Mutating an antibody Fv against a bacterial glycosyltransferase

The target, from a bacterial glycosyltransferase family 2 protein, was: MPKISVLVAVYNTAEYLPQCLDSLLNQTLKDVEVVCVDDASTDDSLDILHQYAARDTRLKVIALDENRGQAHARNIGLSCATGDYIGFVDSDDWLGP

The starting antibody Fv was: VH: QVQLQQSGADLVRPGASVKLSCTASGFTFRLQSIHWVKQRPEQGLEWIGRIFPIDREAKYAPKFQDKATLTADTSSNTAYLQLSSLTSEDTAVYYCGRLTSETSWGQGTTLTVSS VL: DIVMTQSQKLMSTSVGDRVSITCKASQIVDNRLAWYQQKPGQSPKPLIYLANKRATGVPDRFTGSGSGTDFTLTINNVQSDDLADYFCLQYYNFPFTFGAGTKLELK

The predicted pose of the binder on its target:
């Protein structure tokens, strides 16, 4: 059971997504769940999410069929989160050491 | 496995209403849009609308705005299409489904409206 | 409403051929364009989404191309199992709209 769930709403951020995901998955706290909600991206964002999830079981991917906006995607991620604490990170951002 | 099981064929009289069902399994029903499509041999495929089950928000094609009502029940993983004031033009096969890469369409429900 | 035009209603081909089916949108739809295959008595089956991405389980002899308003579904090395109707769908703006379809048959 993860201690922290980090919620990431994803829409057309393929250029930045690897940096964002690397920063979240390489933190010293290993007991983390990263819940990514793809808001029906049209670039390679979902493909990248699937590649990361194949290599790291802490990453959970929810692919939505329709873009409904960041707030909606975050609510979806929150409804699926299992961690004791909740954090939000923008998909075009990254978390320092 | 993703499945969408639709209600069986129906024969109804003009002026009546009907409620068609679409029961989902193999995916998280409340999180995905469920779309409805009408198919007649001469008119091809027509998008009726879609519903988002978690908040029950529906969007309709303009020609179906006063004909169709979309609802969803997240406790039974079932989406519904209600058609009102039936006419012979409503005779068709109706599909429910998801319209993206992981789309599974239901098997279709044949509706016949006979005078 | 965005009108999707498939100008060829019927195409005849032979096993092993390459076939191209076109779809034109009356307005720009970026890459929110899908292709479906339908055989008699069956539900439509997804082939392509986002103009050029193959749906799961679709053979790589099916390819999608184009963007904006002009789109093409190409079937390389046609098999007898590919005889079906093919529809494009734009899902860029409501209402979503389908092309009228192109029927592929053997000579």
């Amino acid at each position: 059971m993860p201690k922290i769930s980090v919620l990431v709403a994803v829409y057309n951020t393929a250029e930045y997504l690897p940096q964002c995901l690397d920063s979240l998955l390489n933190q010293t706290l290993k007991d983390v769940e990263v819940v990514c909600v793809d808001d029906a991206s049209t670039d390679d964002s979902l493909d990248i999410l699937h590649q990361y999830a194949a290599r790291d079981t802490r990453l959970k991917v929810i692919a939505l069929d329709e873009n409904r906006g960041q707030a909606h995607a975050r609510n979806i991620g929150l409804s699926c989160a299992t961690g004791d604490y909740i954090g939000f990170v923008d998909s075009d951002d990254w978390l320092g050491p | 496995q993703v499945q969408l099981q639709q209600s069986g064929a129906d024969l109804v009289r003009p002026g009546a209403s009907v409620k068609l069902s679409c029961t989902a399994s193999g995916f998280t029903f409340r999180l995905q849009s469920i779309h409805w499509v009408k198919q007649r041999p001469e008119q091809g495929l027509e998008w009726i609308g879609r519903i988002f089950p978690i908040d029950r928000e529906a969007k309709y094609a303009p020609k179906f705005q006063d004909k169709a009502t979309l609802t969803a029940d997240t406790s039974s993983n079932t989406a519904y299409l209600q058609l009102s004031s039936l006419t012979s033009e409503d005779t068709a096969v109706y599909y429910c489904g998801r319209l993206t890469s992981e789309t599974s369409w239901g098997q279709g429900t044949t509706l016949t409206v006979s005078s | 409403d965005i009108v999707m035009t498939q100008s060829q209603k019927l195409m005849s081909t032979s096993v092993g051929d390459r076939v191209s089916i076109t779809c034109k949108a009356s307005q720009i739809v970026d890459n929110r364009l899908a292709w479906y295959q339908q055989k008699p008595g069956q539900s439509p089956k997804p082939l392509i989404y986002l103009a050029n991405k193959r749906a799961t389980g679709v053979p790589d002899r099916f390819t999608g191309s184009g963007s904006g308003t002009d789109f093409t579904l190409t079937i390389n090395n046609v098999q007898s199992d590919d005889l079906a109707d093919y529809f494009c769908l734009q899902y860029y703006n409501f209402p979503f709209t389908f092309g009228a379809g192109t029927k592929l048959e053997l000579k």

The site comprised a loop (A40 to D43), an acidic helix (D44, D47, H50), a strand (K60 to A63), the loop following it (L64 to R68) and another helix (I76, C80). Target residues carry no prefix here. Antibody residues carry H: or L: for the heavy or light chain, numbered sequentially along each. All structures and binding effects, however plausible, were computed and not measured. Each trial was compared with the parent, the best design up to that point.

Trial 1 made H:F52Q + H:R98Y, at two positions with no lasting hold on the target. The pair was predicted to be roughly binding-neutral. The glutamine only grazed L64 and I76, and the tyrosine found no partner, so probably little was gained or lost. The parent was kept.

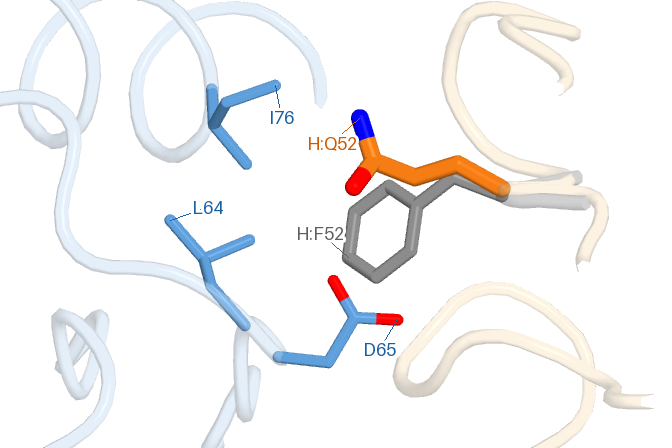
H:F52Q near L64, D65 and I76, with the parent overlaid on the new pose, the old side chain gray, the new one orange and target residues blue. Each close-up shows one of several predicted models, with close polar atoms joined by dashes; the text goes by what most predictions agree on, which may be fewer bonds.

Trial 2 made H:L31F in CDR-H1, where the leucine rested against I62. The variant was expected to bind more tightly, and became the parent. The phenylalanine lay across K60, V61, I62 and C80, while its backbone hydrogen-bonded to that of A63. The broad ring probably covered more of the greasy surface between strand and helix than leucine could.

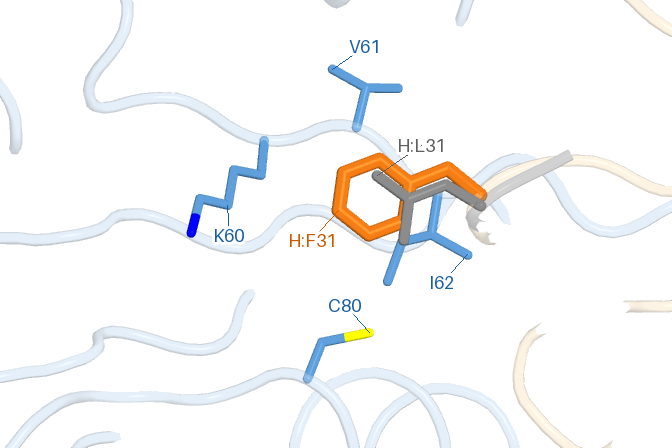
H:L31F with K60, V61, I62 and C80, the parent overlaid on the new pose.

Trial 3 made H:T100R + L:L50H. The threonine lay against D65 and the leucine against T42. In the model, the pair appeared to impair binding and was dropped. The arginine touched D65 without forming a salt bridge, while the histidine left T42 and merely brushed D43. A nonpolar contact seemed to have been given up with no charge pair in return.

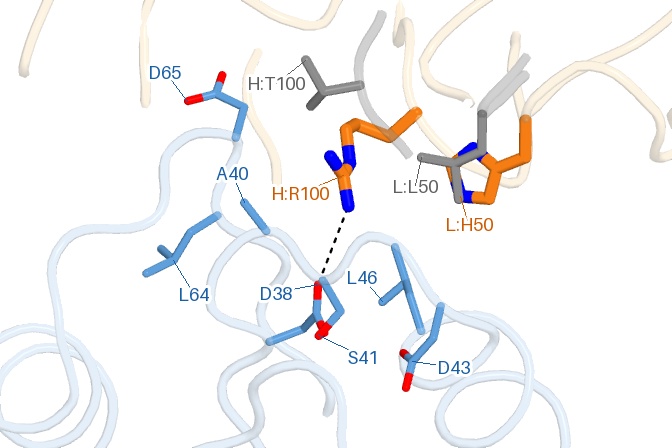
H:T100R + L:L50H among A40, D43, L46 and D65.

Trial 4 made H:F31L + L:Y49D. The phenylalanine covered the strand and C80, and the framework tyrosine leaned on D47 and hydrogen-bonded to it. When these were introduced, the predicted complex was far weaker, with no reliable placement of the antibody. Leucine had been workable in the starting design, so the aspartate, which would face the like-charged D47, probably added to the damage.

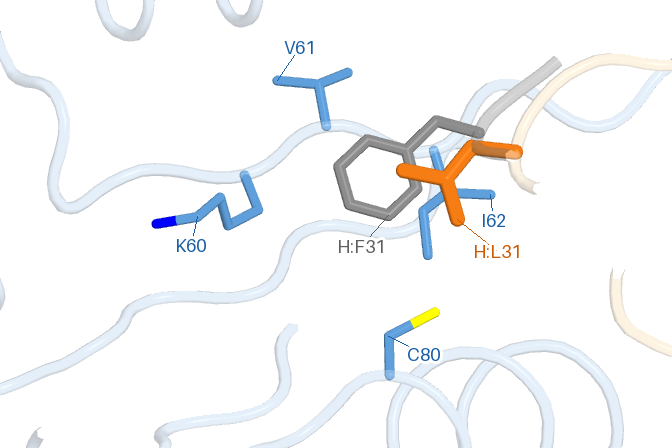
H:F31L with K60, V61, I62 and C80.

Trial 5 made H:S33T + L:Y49K, replacing hydrogen-bond partners of D65 and D47, respectively. This amounted to a downgrade in predicted binding. The threonine touched D65 without the hydrogen bond, the lysine scarcely reached D47, and H:F31 lost its links to V61 and A63. Complementary charge apparently could not make up for lost geometry, though either mutation might have been responsible.

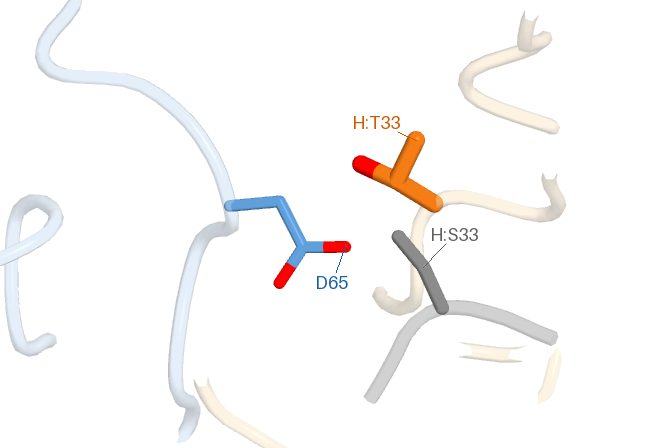
H:S33T beside D65.

Trial 6 made H:F31N + L:L50K, replacing the ring on the strand and the leucine on T42. With these, predicted affinity fell sharply. The asparagine kept I62 and the A63 backbone link and hydrogen-bonded to the V61 backbone, but left K60 and C80. The lysine bonded to the D43 backbone and paired with D47, which L:K53 released. New polar bonds must repay the cost of shedding water, and these probably could not also replace the lost nonpolar contact.

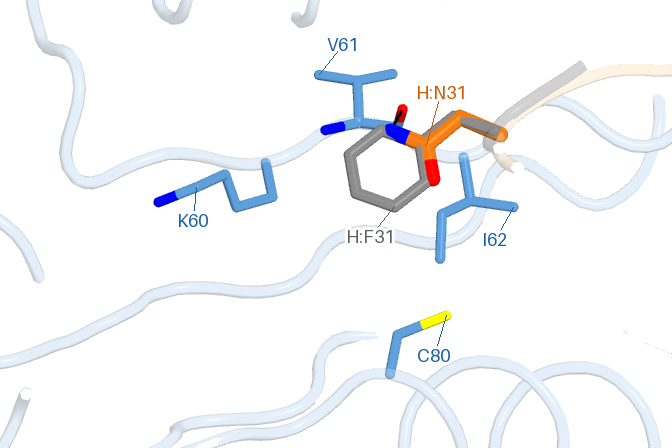
H:F31N with K60, V61, I62 and C80.

Trial 7 made H:H35N + L:K53Y. The histidine just reached D65, while the lysine formed salt bridges with D44 and D47. The pair was a large predicted loss for binding, and no trustworthy complex emerged. Removing the positive charge facing the acidic helix was the likelier cause, although it was not tested alone.

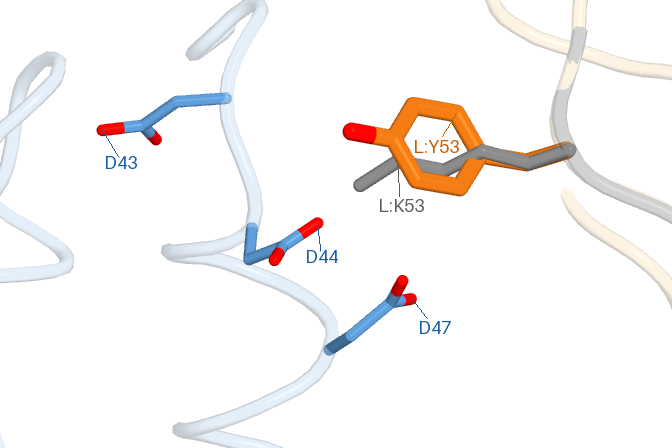
L:K53Y near D43, D44 and D47, with the variant overlaid on the parent's pose.

Trial 8 made H:Q32E + H:I54L. The glutamine skimmed A63, and the isoleucine sat against I76 and C80. The variant was expected to bind more tightly and became the parent. The glutamate settled against A63 and hydrogen-bonded to target H50, while the leucine kept only C80. Nearby, H:H35 and L:R32 gained hydrogen bonds to D65, and H:R50 lost its salt bridge to E66 but also moved clear of the like-charged R68. A carboxylate is a good acceptor for histidine, which may explain the gain, but the credit could not be divided.

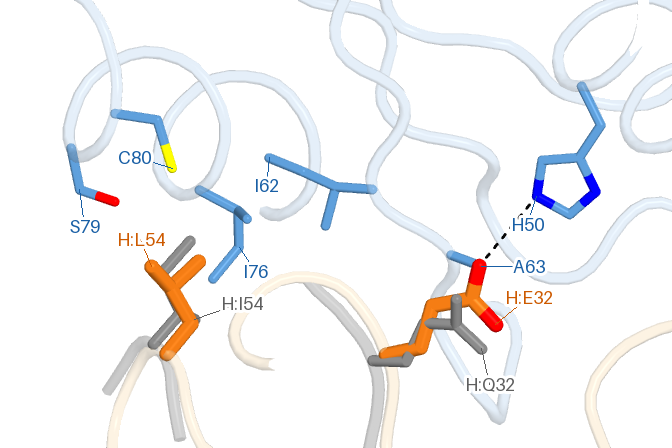
H:Q32E + H:I54L with H50, A63, I76 and C80.

Trial 9 made L:Y49N + L:K53H. The tyrosine still held D47, and the lysine now paired only with D44. The mutations appeared to impair modelled binding severely. The short asparagine had no stable contact, and the histidine, largely uncharged at neutral pH, hardly reached D44. Both light-chain holds on the acidic helix were gone, and a few contacts gained elsewhere evidently did not compensate.

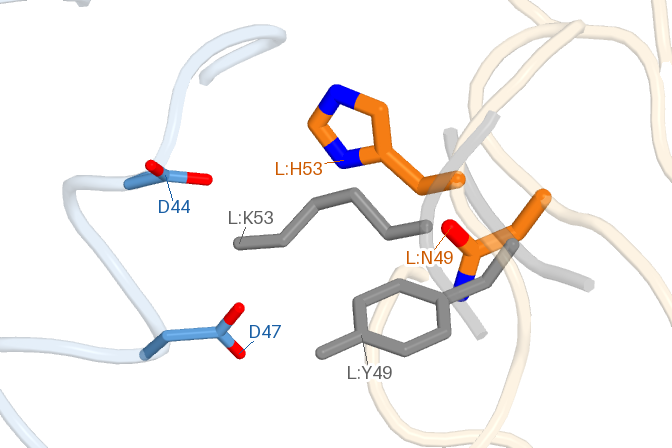
L:Y49N + L:K53H facing D44 and D47.

Trial 10 made H:F31L + L:F94D. The first ring covered the strand, and the second lay on D65 and E66, with a backbone hydrogen bond to E66. With both introduced, the computed complex was far weaker and had no dependable arrangement. The aspartate would have sat beside two acids, so repulsion probably compounded the reversal of trial 2.

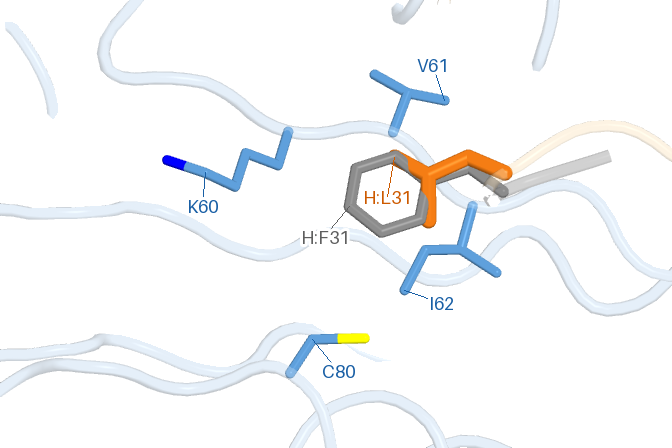
H:F31L near K60, V61, I62 and C80, with the variant overlaid on the parent's pose.

Trial 11 made H:F31M alone, again replacing the ring on the strand and C80. It was a predicted downgrade to binding. Methionine touched the same residues and kept the A63 backbone bond, so the contacts did not explain the difference. A rigid, flat ring may simply fit more closely, with less freedom to lose than a flexible chain.

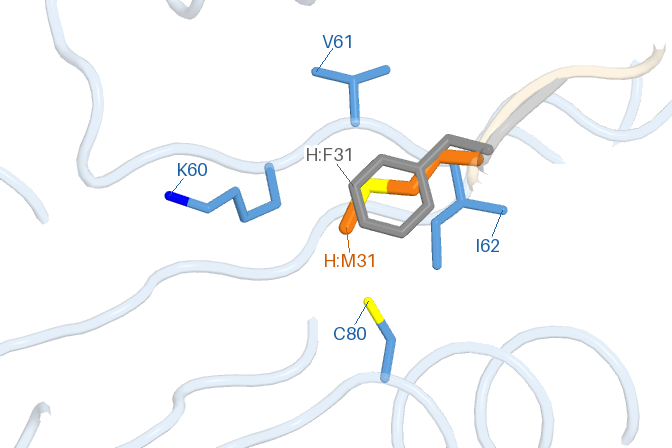
H:F31M with K60, V61, I62 and C80.

Trial 12 made L:N31L + L:F96N. The asparagine touched T42 and hydrogen-bonded to its backbone, and the phenylalanine grazed D65. With this pair, predicted affinity rose, and the variant became the parent. The leucine stayed against T42 without the hydrogen bond, L:N96 had no regular partner, and the D65 hydrogen bonds gained in trial 8 disappeared. The contacts offered no clear explanation, though leucine may suit the methyl group of T42.

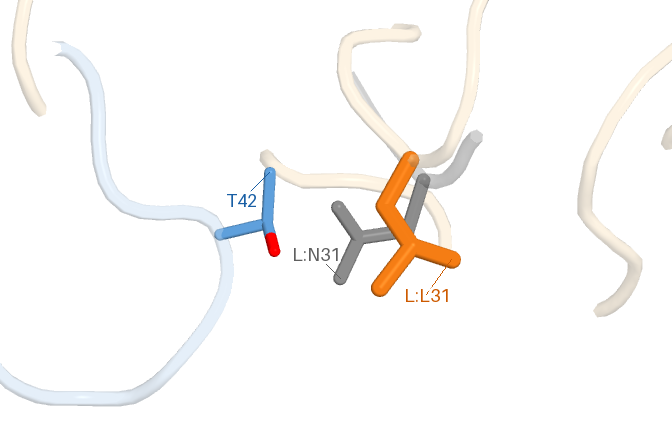
L:N31L beside T42.

Trial 13 made H:T100I + H:T103I in CDR-H3. The first threonine now rested on A63, and the second stood clear of the target. The pair was a predicted loss for binding. H:I100 touched L46 and D65 instead of A63, H:I103 remained unengaged, and L:F94 lost D65. Crowding a carboxylate with a greasy side chain may have cost more than the L46 contact returned.

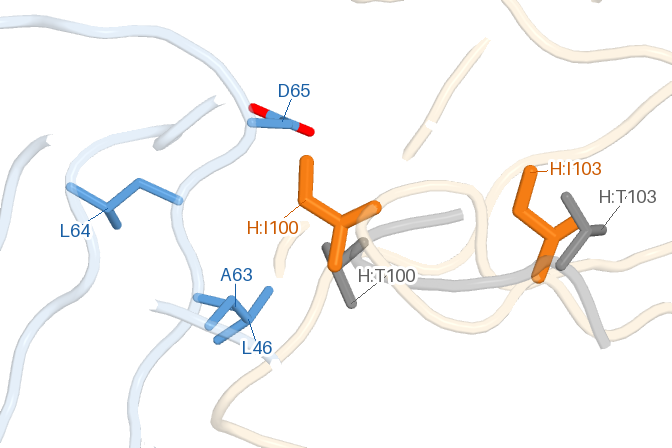
H:T100I + H:T103I with L46, A63, L64 and D65.

Trial 14 made L:F94Q, replacing the ring on D65 and E66. The variant was expected to bind about as well as the parent, which was kept. The glutamine hydrogen-bonded to D65, stayed against E66 and made a backbone hydrogen bond to it, while H:K59 gained a salt bridge to E66. Polar contacts seemed a fair exchange for the ring here.

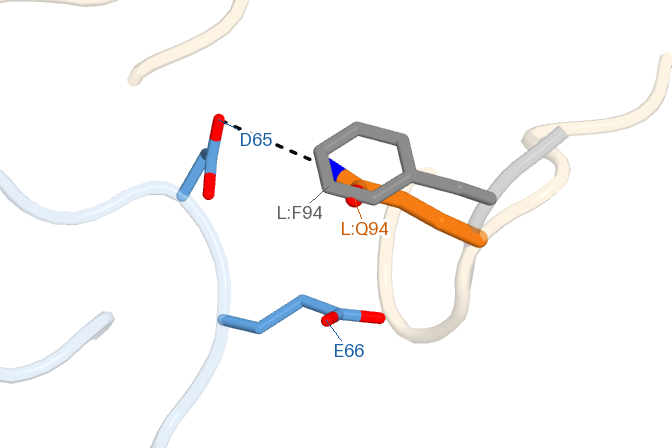
L:F94Q with D65 and E66.

Trial 15 made H:R30L + H:F52L. The arginine brushed C80, and the phenylalanine now lay against L64. The pair appeared to impair predicted binding. H:L30 made no lasting contact, H:L52 only skimmed L64, and H:L54 came away from C80. Thinner coverage of this nonpolar patch was a plausible cause, though trial 1 had tolerated losing the same ring before it engaged L64.

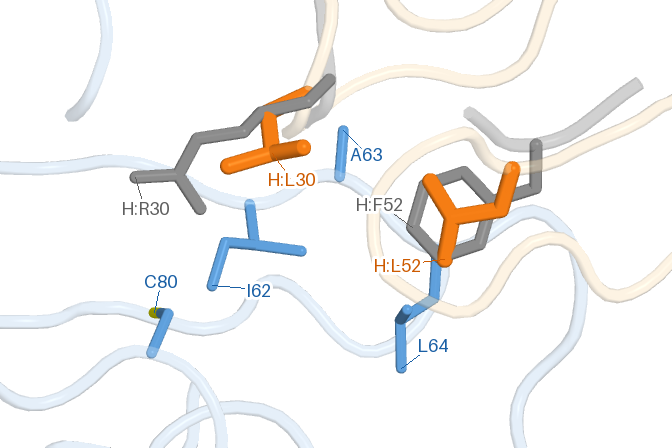
H:R30L + H:F52L near I62, L64 and C80.

Trial 16 made H:F31R + H:F52I, replacing the rings on the strand and on L64. Once these were introduced, the predicted complex was far weaker, and the antibody could not be placed with confidence. Arginine would have brought charge onto a greasy surface beside the positive K60, a likely mismatch, and the isoleucine may have contributed.

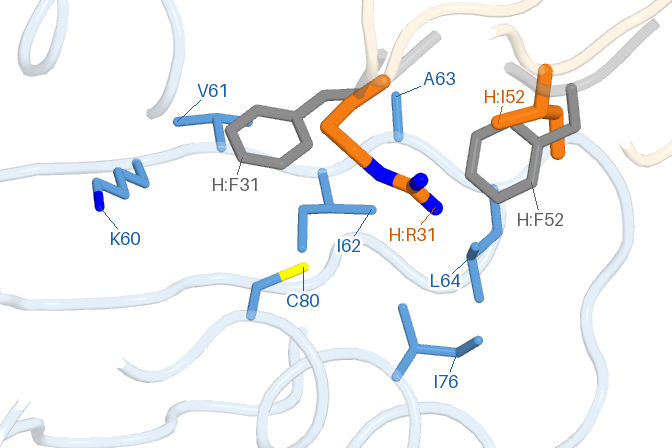
H:F31R + H:F52I near K60, I62, L64 and C80, with the variant overlaid on the parent's pose.

The best design came from trial 12 and carried H:L31F + H:Q32E + H:I54L + L:N31L + L:F96N. It was predicted to bind far better than the starting design, with a confidently modelled interface. Its sequence was: VH: QVQLQQSGADLVRPGASVKLSCTASGFTFRFESIHWVKQRPEQGLEWIGRIFPLDREAKYAPKFQDKATLTADTSSNTAYLQLSSLTSEDTAVYYCGRLTSETSWGQGTTLTVSS VL: DIVMTQSQKLMSTSVGDRVSITCKASQIVDLRLAWYQQKPGQSPKPLIYLANKRATGVPDRFTGSGSGTDFTLTINNVQSDDLADYFCLQYYNFPNTFGAGTKLELK

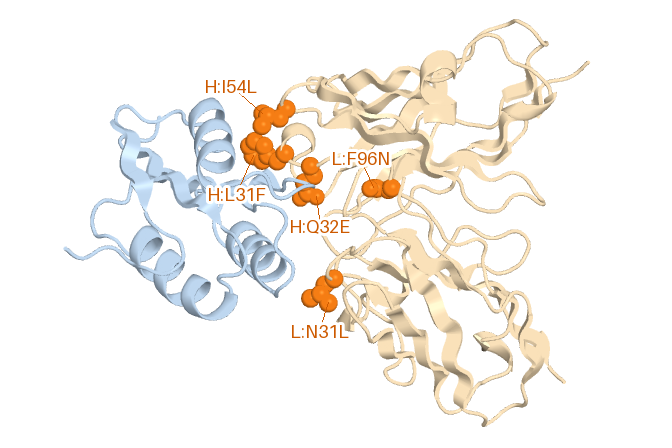
The whole final complex, with the target pale blue, the antibody pale orange and side chains that differ from the start as orange spheres.

The predictions most clearly favored an aromatic ring at H:31, covering K60 to I62 and C80, with its backbone bonded to A63. Phenylalanine beat both leucine and methionine in single mutations. The remaining preferences rested mostly on paired changes and were less certain. Beside that ring, they favored nonpolar residues at H:52 and H:54 against L64 and C80, and leucines at L:31 and L:50 against T42.

The polar parts of the site favored well-placed partners: glutamate at H:32 for target H50, serine at H:33 and arginine at H:50 for D65, tyrosine at L:49 for D47, and lysine at L:53 for D44. Phenylalanine and glutamine served about equally at L:94. The predictions argued against acids facing D47, D65 or E66, polar or charged side chains at H:31, and bulkier replacements for H:T100. They also warned against trading an established contact for a positive charge merely because the target was acidic nearby.